Biochemist: The target is a DUF2530 domain-containing protein from Planctomycetia: MNAPVEKPVDPLWLAEFSCWTMVALAPLLYWVNGPAVSVDQLVVRCVVFGSALAGGIGLRVYKTLRRRG

The starting minibinder is: GEEEEEEEELEAILAIVLFVIGNQSLFLREVRDVIRKNPGGPKAPIARFIAEILTHQLRLLISVLVRLEEEIERRRRQQ

Every change in binding discussed here is a model's prediction, not an observation.

What does the binder mutation p.Ile16Tyr do in the first round?

Structural biologist: Predicted affinity falls, so the starting design remains the incumbent. Ile16, on the binder's first helix, rests against target Leu59. Tyrosine keeps that contact, reaches target Ala15 and Gly55, and hydrogen-bonds to the latter's backbone. However, binder Val20 loses target Ala15, suggesting that the ring crowds its neighbour.

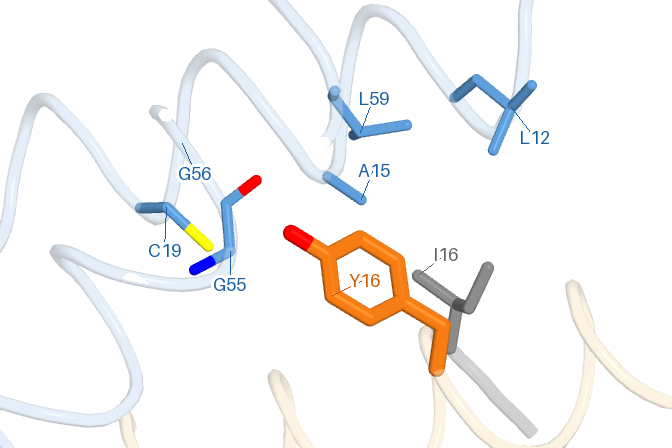
The p.Ile16Tyr site, with the old side chain gray, the new one orange, and target residues including Ala15, Gly55 and Leu59 blue. Throughout, dashed lines are the polar contacts of just the one model drawn; the text follows the consensus of the predictions, so the two can differ.

Biochemist: What about p.Leu26Glu, p.Phe27Asn, p.Leu54Tyr and p.Glu71Asn together?

Structural biologist: Computed binding is about level, and the incumbent stays. Binder Phe27 lies against target Leu25, Ala26, Leu29 and Val48, whereas asparagine only skims that area. Binder positions 26 and 54 keep target Val48 and Leu25 respectively, and 71 has no steady partner. Gains and losses could be cancelling.

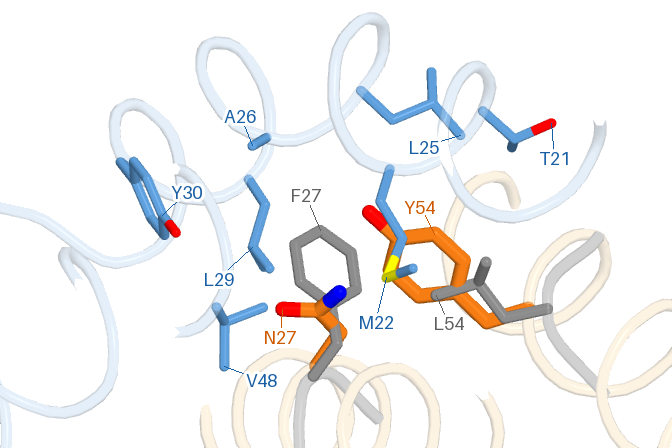
Mutations p.Phe27Asn and p.Leu54Tyr near target Leu25, Leu29 and Val48.

Biochemist: And p.Ile46Val with p.Leu61Arg, on the second helix?

Structural biologist: The pair is predicted to bind far worse and is dropped. Binder Ile46 originally meets target Leu28 and Val32, and binder Leu61 meets target Leu14. The mutant cannot be placed reliably on the target. A long, charged arginine may suit that site poorly, but neither mutation is isolated.

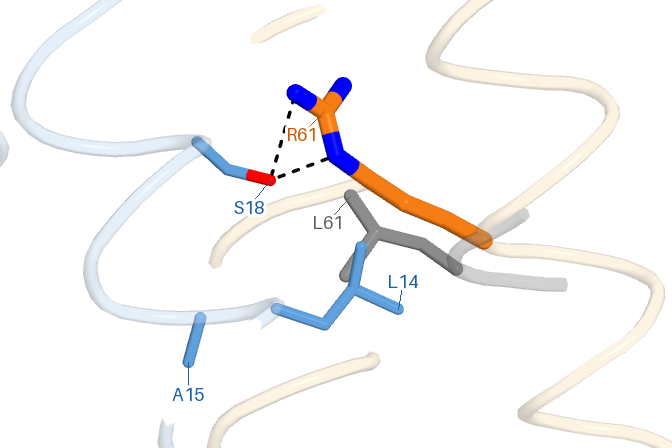
Mutation p.Leu61Arg beside target Leu14, Ala15 and Ser18.

Biochemist: How does p.Glu30His fare alone?

Structural biologist: The modelled interaction gets weaker, so glutamate stays. Binder Glu30 forms a salt bridge with target Arg45 and hydrogen-bonds to target Asn33 and Gln41. Histidine retains only a contact with target Leu29. It probably gives up the carboxylate's polar network without offering anything in exchange.

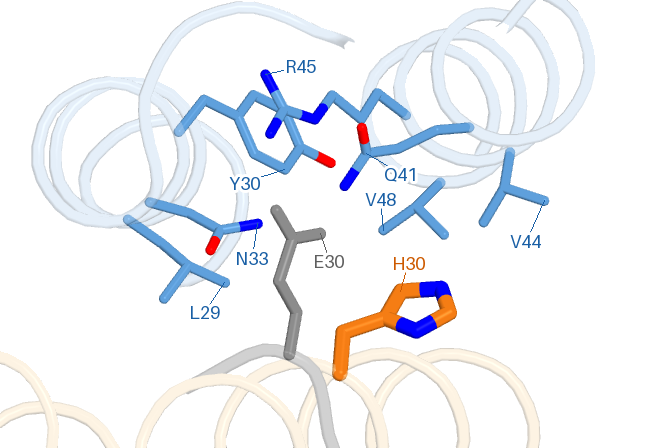
Mutation p.Glu30His among target Leu29, Asn33, Gln41 and Arg45.

Biochemist: What happens with p.Ile16Thr and p.Asn23Leu?

Structural biologist: Predicted affinity rises, making this the incumbent. The smaller binder Thr16 still reaches target Leu59. At binder position 23, leucine gives up asparagine's hydrogen bond to the backbone of target Val48 and sits against target Met22 and Ser51. A hydrophobic side chain plausibly suits this largely nonpolar patch, though either mutation could be responsible.

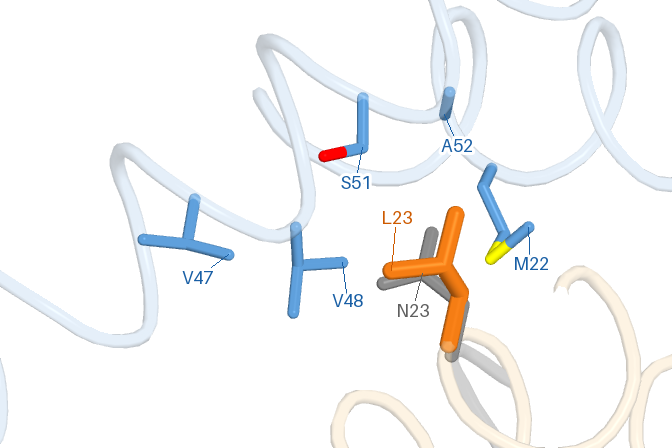
Mutation p.Asn23Leu with target Met22, Val48 and Ser51.

Biochemist: On that background, what does p.Phe27Met do?

Structural biologist: Computed binding goes up, and the mutation is carried forward. Methionine touches the same target residues as phenylalanine: Met22, Leu25, Ala26, Leu29 and Val48. Nearby, binder Glu30 gains target Tyr30, and binder Ile50 gains target Leu25. A flexible chain may let the helices settle more comfortably than a rigid ring does.

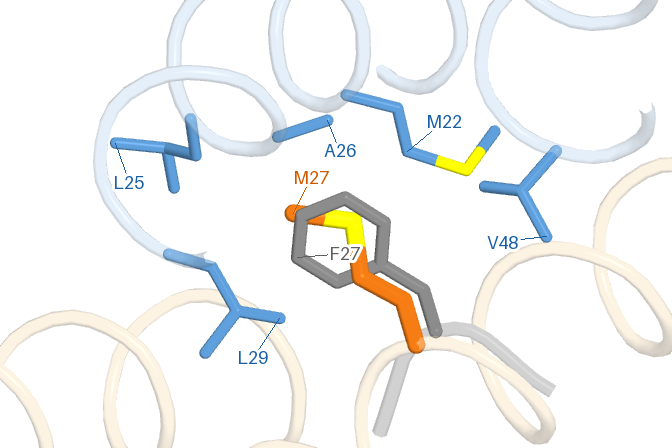
Mutation p.Phe27Met amid target Met22, Leu25, Ala26, Leu29 and Val48.

Biochemist: What comes of p.Ile13Met with p.Ile50Glu?

Structural biologist: That design is predicted to bind worse and is set aside. Binder position 13 keeps target Pro11 and Leu12. Binder Glu50 keeps target Leu25, Leu28 and Leu29, adding a hydrogen bond to the last one's backbone. Burying a charge among leucines may cost more than that bond returns, although the mutations are not separated.

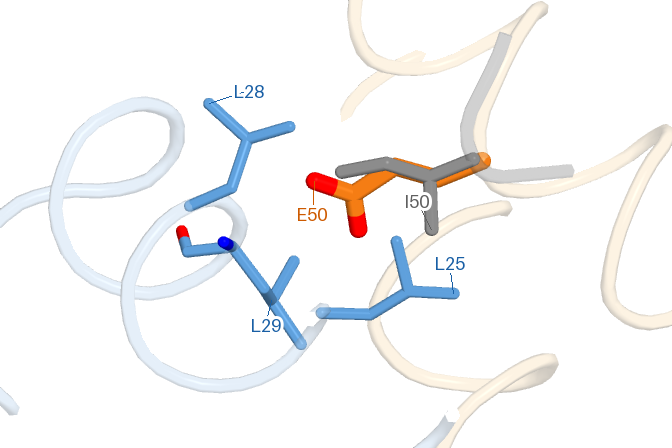
Mutation p.Ile50Glu facing target Leu25, Leu28 and Leu29.

Biochemist: And the round with p.Val20Phe, p.Gln24Asp, p.His56Phe and p.Leu68Ile?

Structural biologist: Predicted affinity falls sharply, so none is kept. Binder Phe20 extends beyond target Ala15 to Cys19 and Met22, while the shortened binder Asp24 scarcely reaches that methionine. Binder positions 56 and 68 lose target Met1 and Pro11 respectively. Binder Thr16 also leaves target Leu59, so the ring at 20 may be wedging the first helix away.

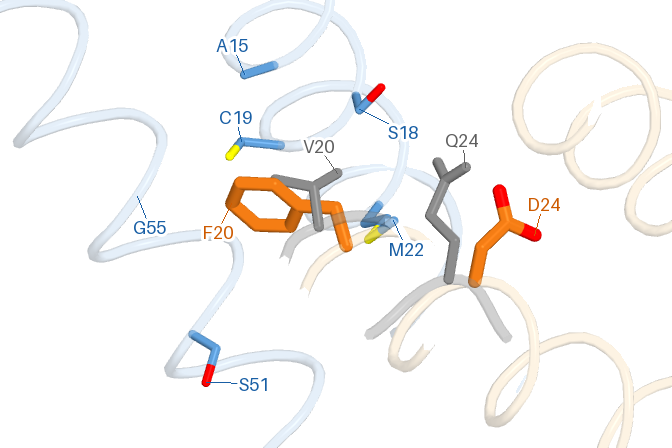
Mutations p.Val20Phe and p.Gln24Asp near target Ala15, Cys19 and Met22.

Biochemist: What about p.Ile50Met by itself?

Structural biologist: The modelled interaction gets weaker, and isoleucine stays. Methionine meets the same target leucines, but binder Val31 loses target Leu29 and binder Ile53 loses target Leu25, while other contacts form. Hydrophobicity alone seems insufficient here; isoleucine's compact, branched shape may support the surrounding packing.

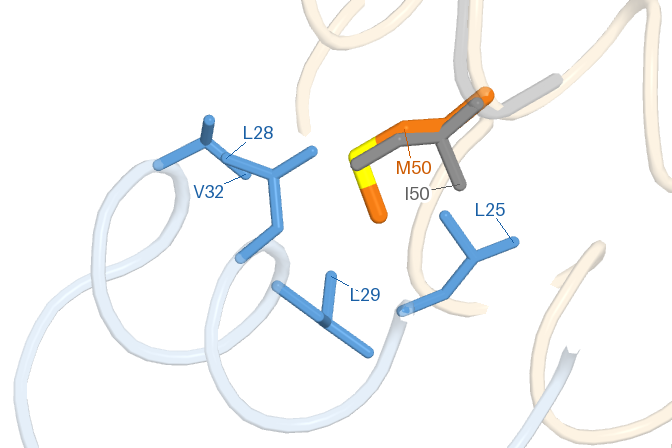
Mutation p.Ile50Met beside target Leu25, Leu28, Leu29 and Val32.

Biochemist: How do p.Leu18Lys, p.Ile50Met, p.Thr55Ile and p.Glu70Ala fare together?

Structural biologist: Computed binding goes down steeply, leaving the incumbent in place. Binder Met50 again keeps its leucine partners, while binder Glu30 loses target Tyr30 and its hydrogen bond to target Asn33. The other mutated positions have no steady target contact before or after, so their share is unexplained.

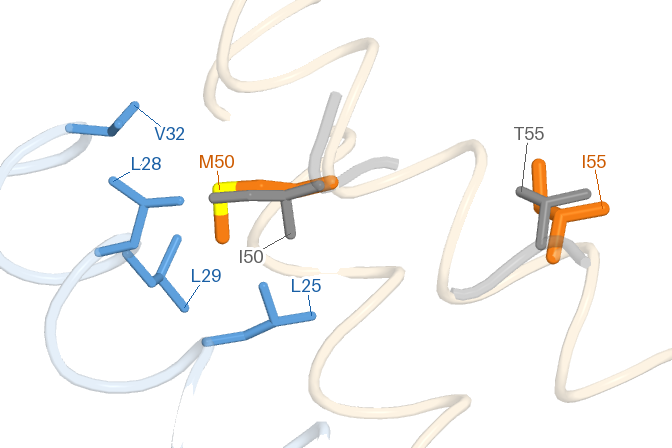
Mutations p.Ile50Met and p.Thr55Ile, shown with target Leu25, Leu28 and Leu29.

Biochemist: What follows from p.Gln24Arg, p.Val31Phe, p.Lys43Asn and p.Leu60Phe?

Structural biologist: This variant is predicted to bind far worse and is discarded. In the incumbent, binder Gln24 meets target Met22, Val31 meets target Leu29, Lys43 meets target Trp31 and Val32, and Leu60 meets target Leu14. Added bulk may obstruct the fit, but there is no dependable arrangement of the complex to confirm that.

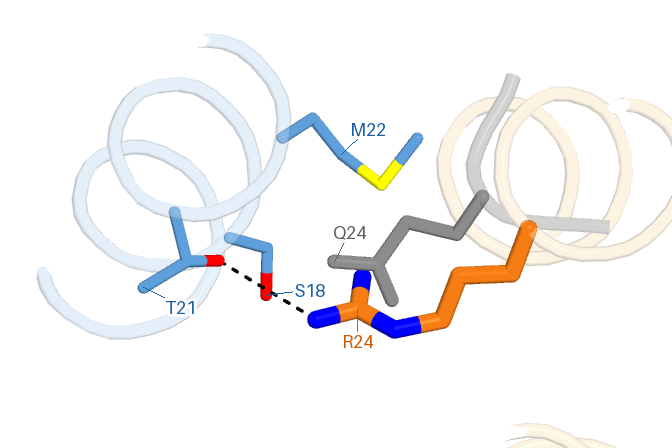
Mutation p.Gln24Arg near target Ser18, Thr21 and Met22.

Biochemist: And p.Leu23Val, p.Leu26Ile, p.Glu30Met and p.Arg67Trp?

Structural biologist: Predicted affinity is essentially unchanged, so the incumbent holds. Binder positions 23 and 26 keep their partners. Binder Met30 gives up the salt bridge but lies along target Tyr30, Val44 and Arg45, hinting that packing can substitute for polar bonds there. Binder Trp67 loses arginine's hydrogen bond to the backbone of target Val9 and touches target Lys7 and Pro8.

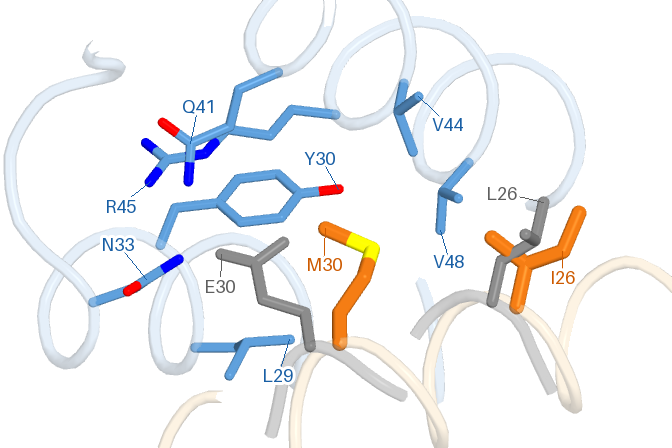
Mutations p.Glu30Met and p.Leu26Ile with target Tyr30, Val44, Arg45 and Val48.

Biochemist: What do p.Val34Ile and p.Lys43Asp do?

Structural biologist: The modelled interaction weakens, and neither is retained. Binder position 34 still touches target Asn33. Binder Asp43 keeps target Val32 but not Trp31, and binder Ile50 loses target Leu25. Aspartate reverses the charge and lacks lysine's long hydrocarbon stem, either of which might matter beside a tryptophan.

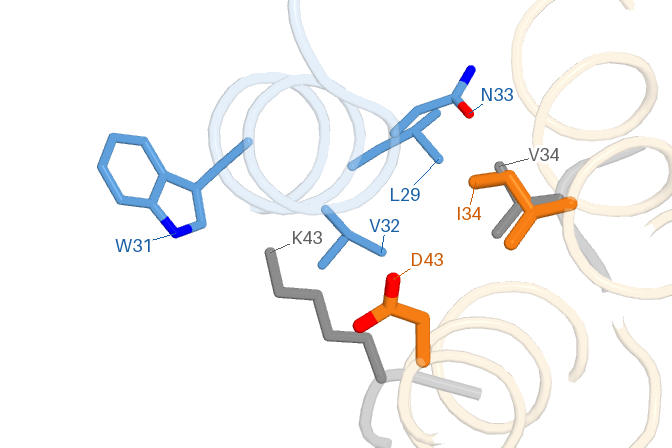
Mutations p.Val34Ile and p.Lys43Asp near target Trp31, Val32 and Asn33.

Biochemist: How about p.Leu61Ile?

Structural biologist: Computed binding goes down, so the incumbent stands. Both isomers touch target Leu14, but binder Leu60 now loses that residue, and binder Gln57 loses target Ser18. Branching closer to the backbone may disturb how this stretch of the second helix sits.

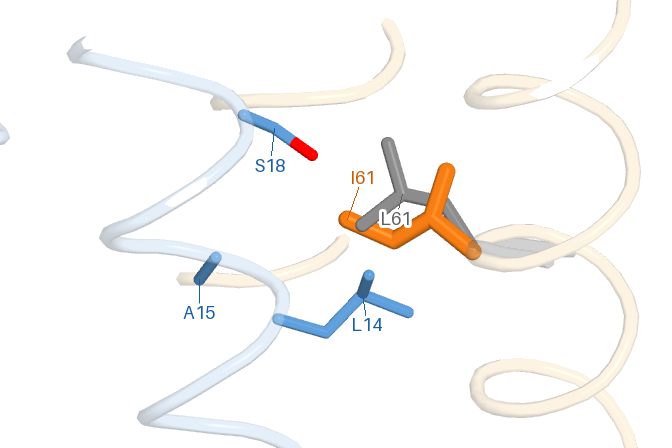
Mutation p.Leu61Ile facing target Leu14, Ala15 and Ser18.

Biochemist: And p.Ala47Leu?

Structural biologist: Predicted affinity falls a long way, and alanine stays. Binder Ala47 only grazes target Val32, whereas leucine makes full contact. Yet binder Met27 loses target Leu25, and binder Glu30 loses target Tyr30 and its bond to target Asn33. Extra bulk on the second helix apparently dislodges the first.

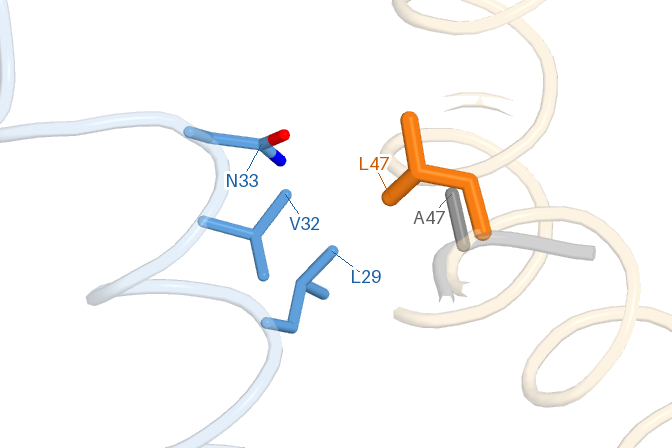
Mutation p.Ala47Leu beside target Leu29, Val32 and Asn33.

Biochemist: What about the round combining p.Glu8Ala, p.Ile13Thr, p.Leu61Asn and p.Glu73Ala?

Structural biologist: This design is predicted to bind better and becomes the incumbent. Binder Asn61 keeps target Leu14 and adds a hydrogen bond to target Ser18, which leucine's side chain cannot make. Binder Thr13 retains target Pro11 and Leu12, while positions 8 and 73 still lack steady partners. The new bond is a plausible cause, but the credit belongs to the set.

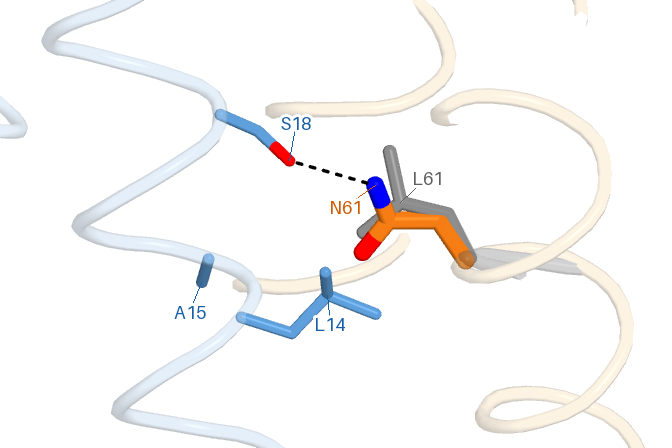
Mutation p.Leu61Asn with target Leu14, Ala15 and Ser18.

Biochemist: From there, what do p.Leu23Ala and p.Ile50Met do?

Structural biologist: The modelled interaction gets much weaker, and both are dropped. Binder Leu23 spans target Met22, Ser51 and Ala52, but alanine reaches only the methionine, probably leaving a gap. Binder Met50, already unfavorable alone, keeps its leucine partners while binder Ile53 again loses target Leu25.

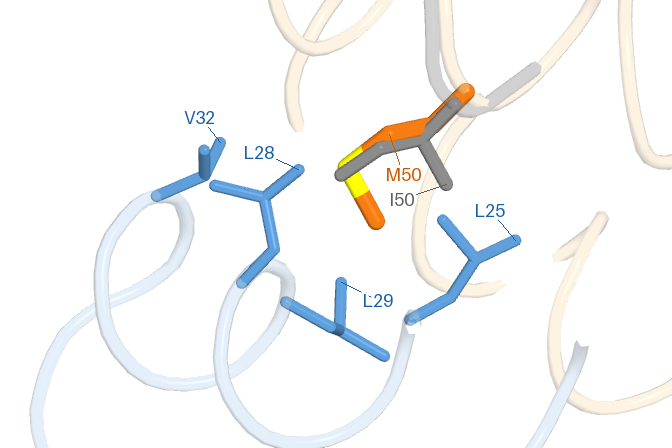
Mutation p.Ile50Met among target Leu25, Leu28, Leu29 and Val32.

Biochemist: And p.Val20Phe, p.Leu23Met, p.Ala47Pro and p.Ile53Thr?

Structural biologist: Computed binding goes down, so none carries forward. Binder Phe20 trades target Ala15 for Cys19 and Gly55, and binder Thr16 again loses target Leu59. Binder Met23 trades target Ala52 for Val47 and Val48. Binder Pro47 presses against target Val32, and binder Thr53 keeps target Leu25. The bulky ring and proline's tendency to disrupt helices are both suspects.

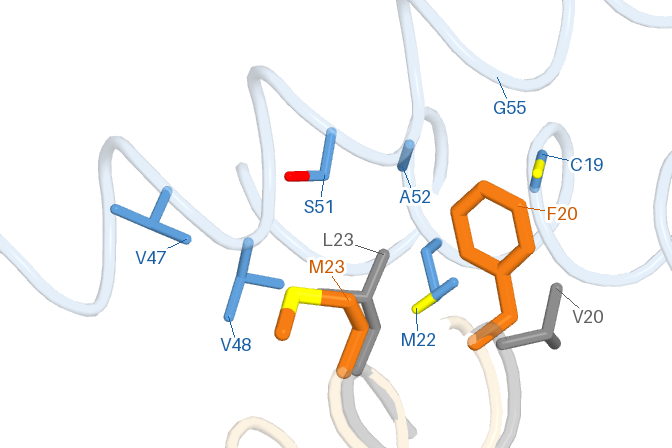
Mutations p.Leu23Met and p.Val20Phe near target Cys19, Met22, Val48 and Gly55.

Biochemist: What does p.Leu54Val change?

Structural biologist: Predicted affinity stays about the same, and leucine is kept. Valine only brushes target Leu25, where leucine makes full contact, while binder Met27 gains target Leu29 and binder Glu30 hydrogen-bonds to target Gln41. The position seems tolerant, consistent with the earlier tyrosine variant.

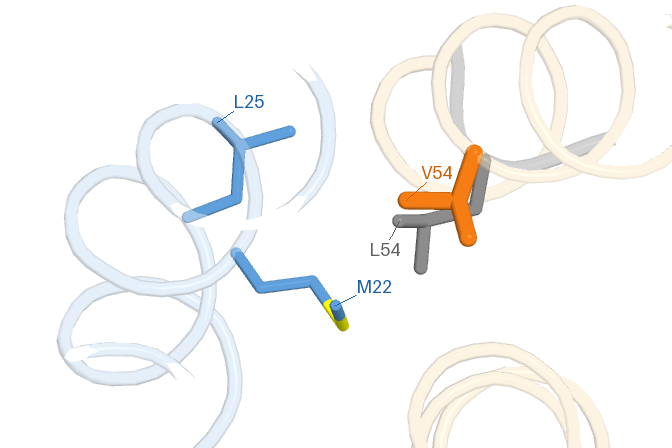
Mutation p.Leu54Val beside target Met22 and Leu25.

Biochemist: Which design comes out best overall?

Structural biologist: The incumbent carrying p.Glu8Ala, p.Ile13Thr, p.Ile16Thr, p.Asn23Leu, p.Phe27Met, p.Leu61Asn and p.Glu73Ala. It is predicted to bind far better than the start, with a confidently modelled interface. Its sequence is: GEEEEEEAELEATLATVLFVIGLQSLMLREVRDVIRKNPGGPKAPIARFIAEILTHQLRLNISVLVRLEEEIARRRRQQ

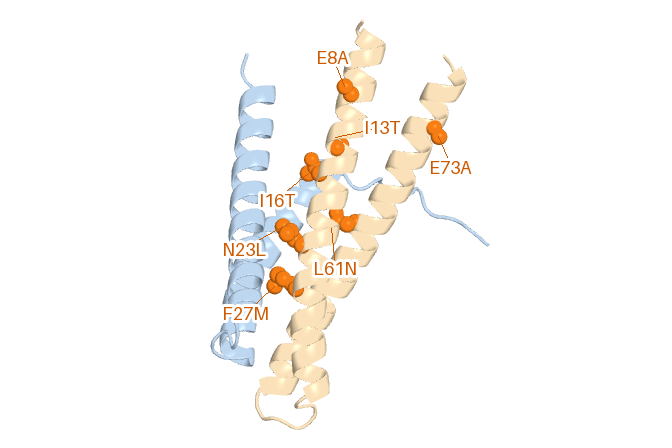
The whole final complex, with the target pale blue, the binder pale orange and side chains that differ from the start as orange spheres.

Biochemist: So what does this target want from a binder?

Structural biologist: The predictions favor a closely fitted hydrophobic centre. That means binder leucine at 23 against target Met22, Ser51 and Ala52, flexible methionine at 27 against target Met22, Leu25, Ala26 and Val48, and isoleucine at 50 among target Leu25, Leu28 and Leu29. Single mutations support the choices at 27 and 50, while the evidence at 23 comes from combinations.

Around that centre, they favor polar side chains with matching partners. Binder Glu30 pairs with target Arg45 and Asn33, although methionine is tolerated there in one combination. Binder Asn61 reaches target Ser18, binder Lys43 lies along target Trp31, and threonines fit at binder positions 13 and 16, all judged only alongside other mutations.

The predictions disfavor bulk at binder positions 16 and 47, histidine at 30, methionine at 50 and isoleucine at 61. Less certainly, they also argue against a large ring at 20, a tiny side chain at 23 and charge at 50 or 61. An added contact is no gain in itself on this surface, where the favored side chains fit their own patch while leaving their neighbours seated.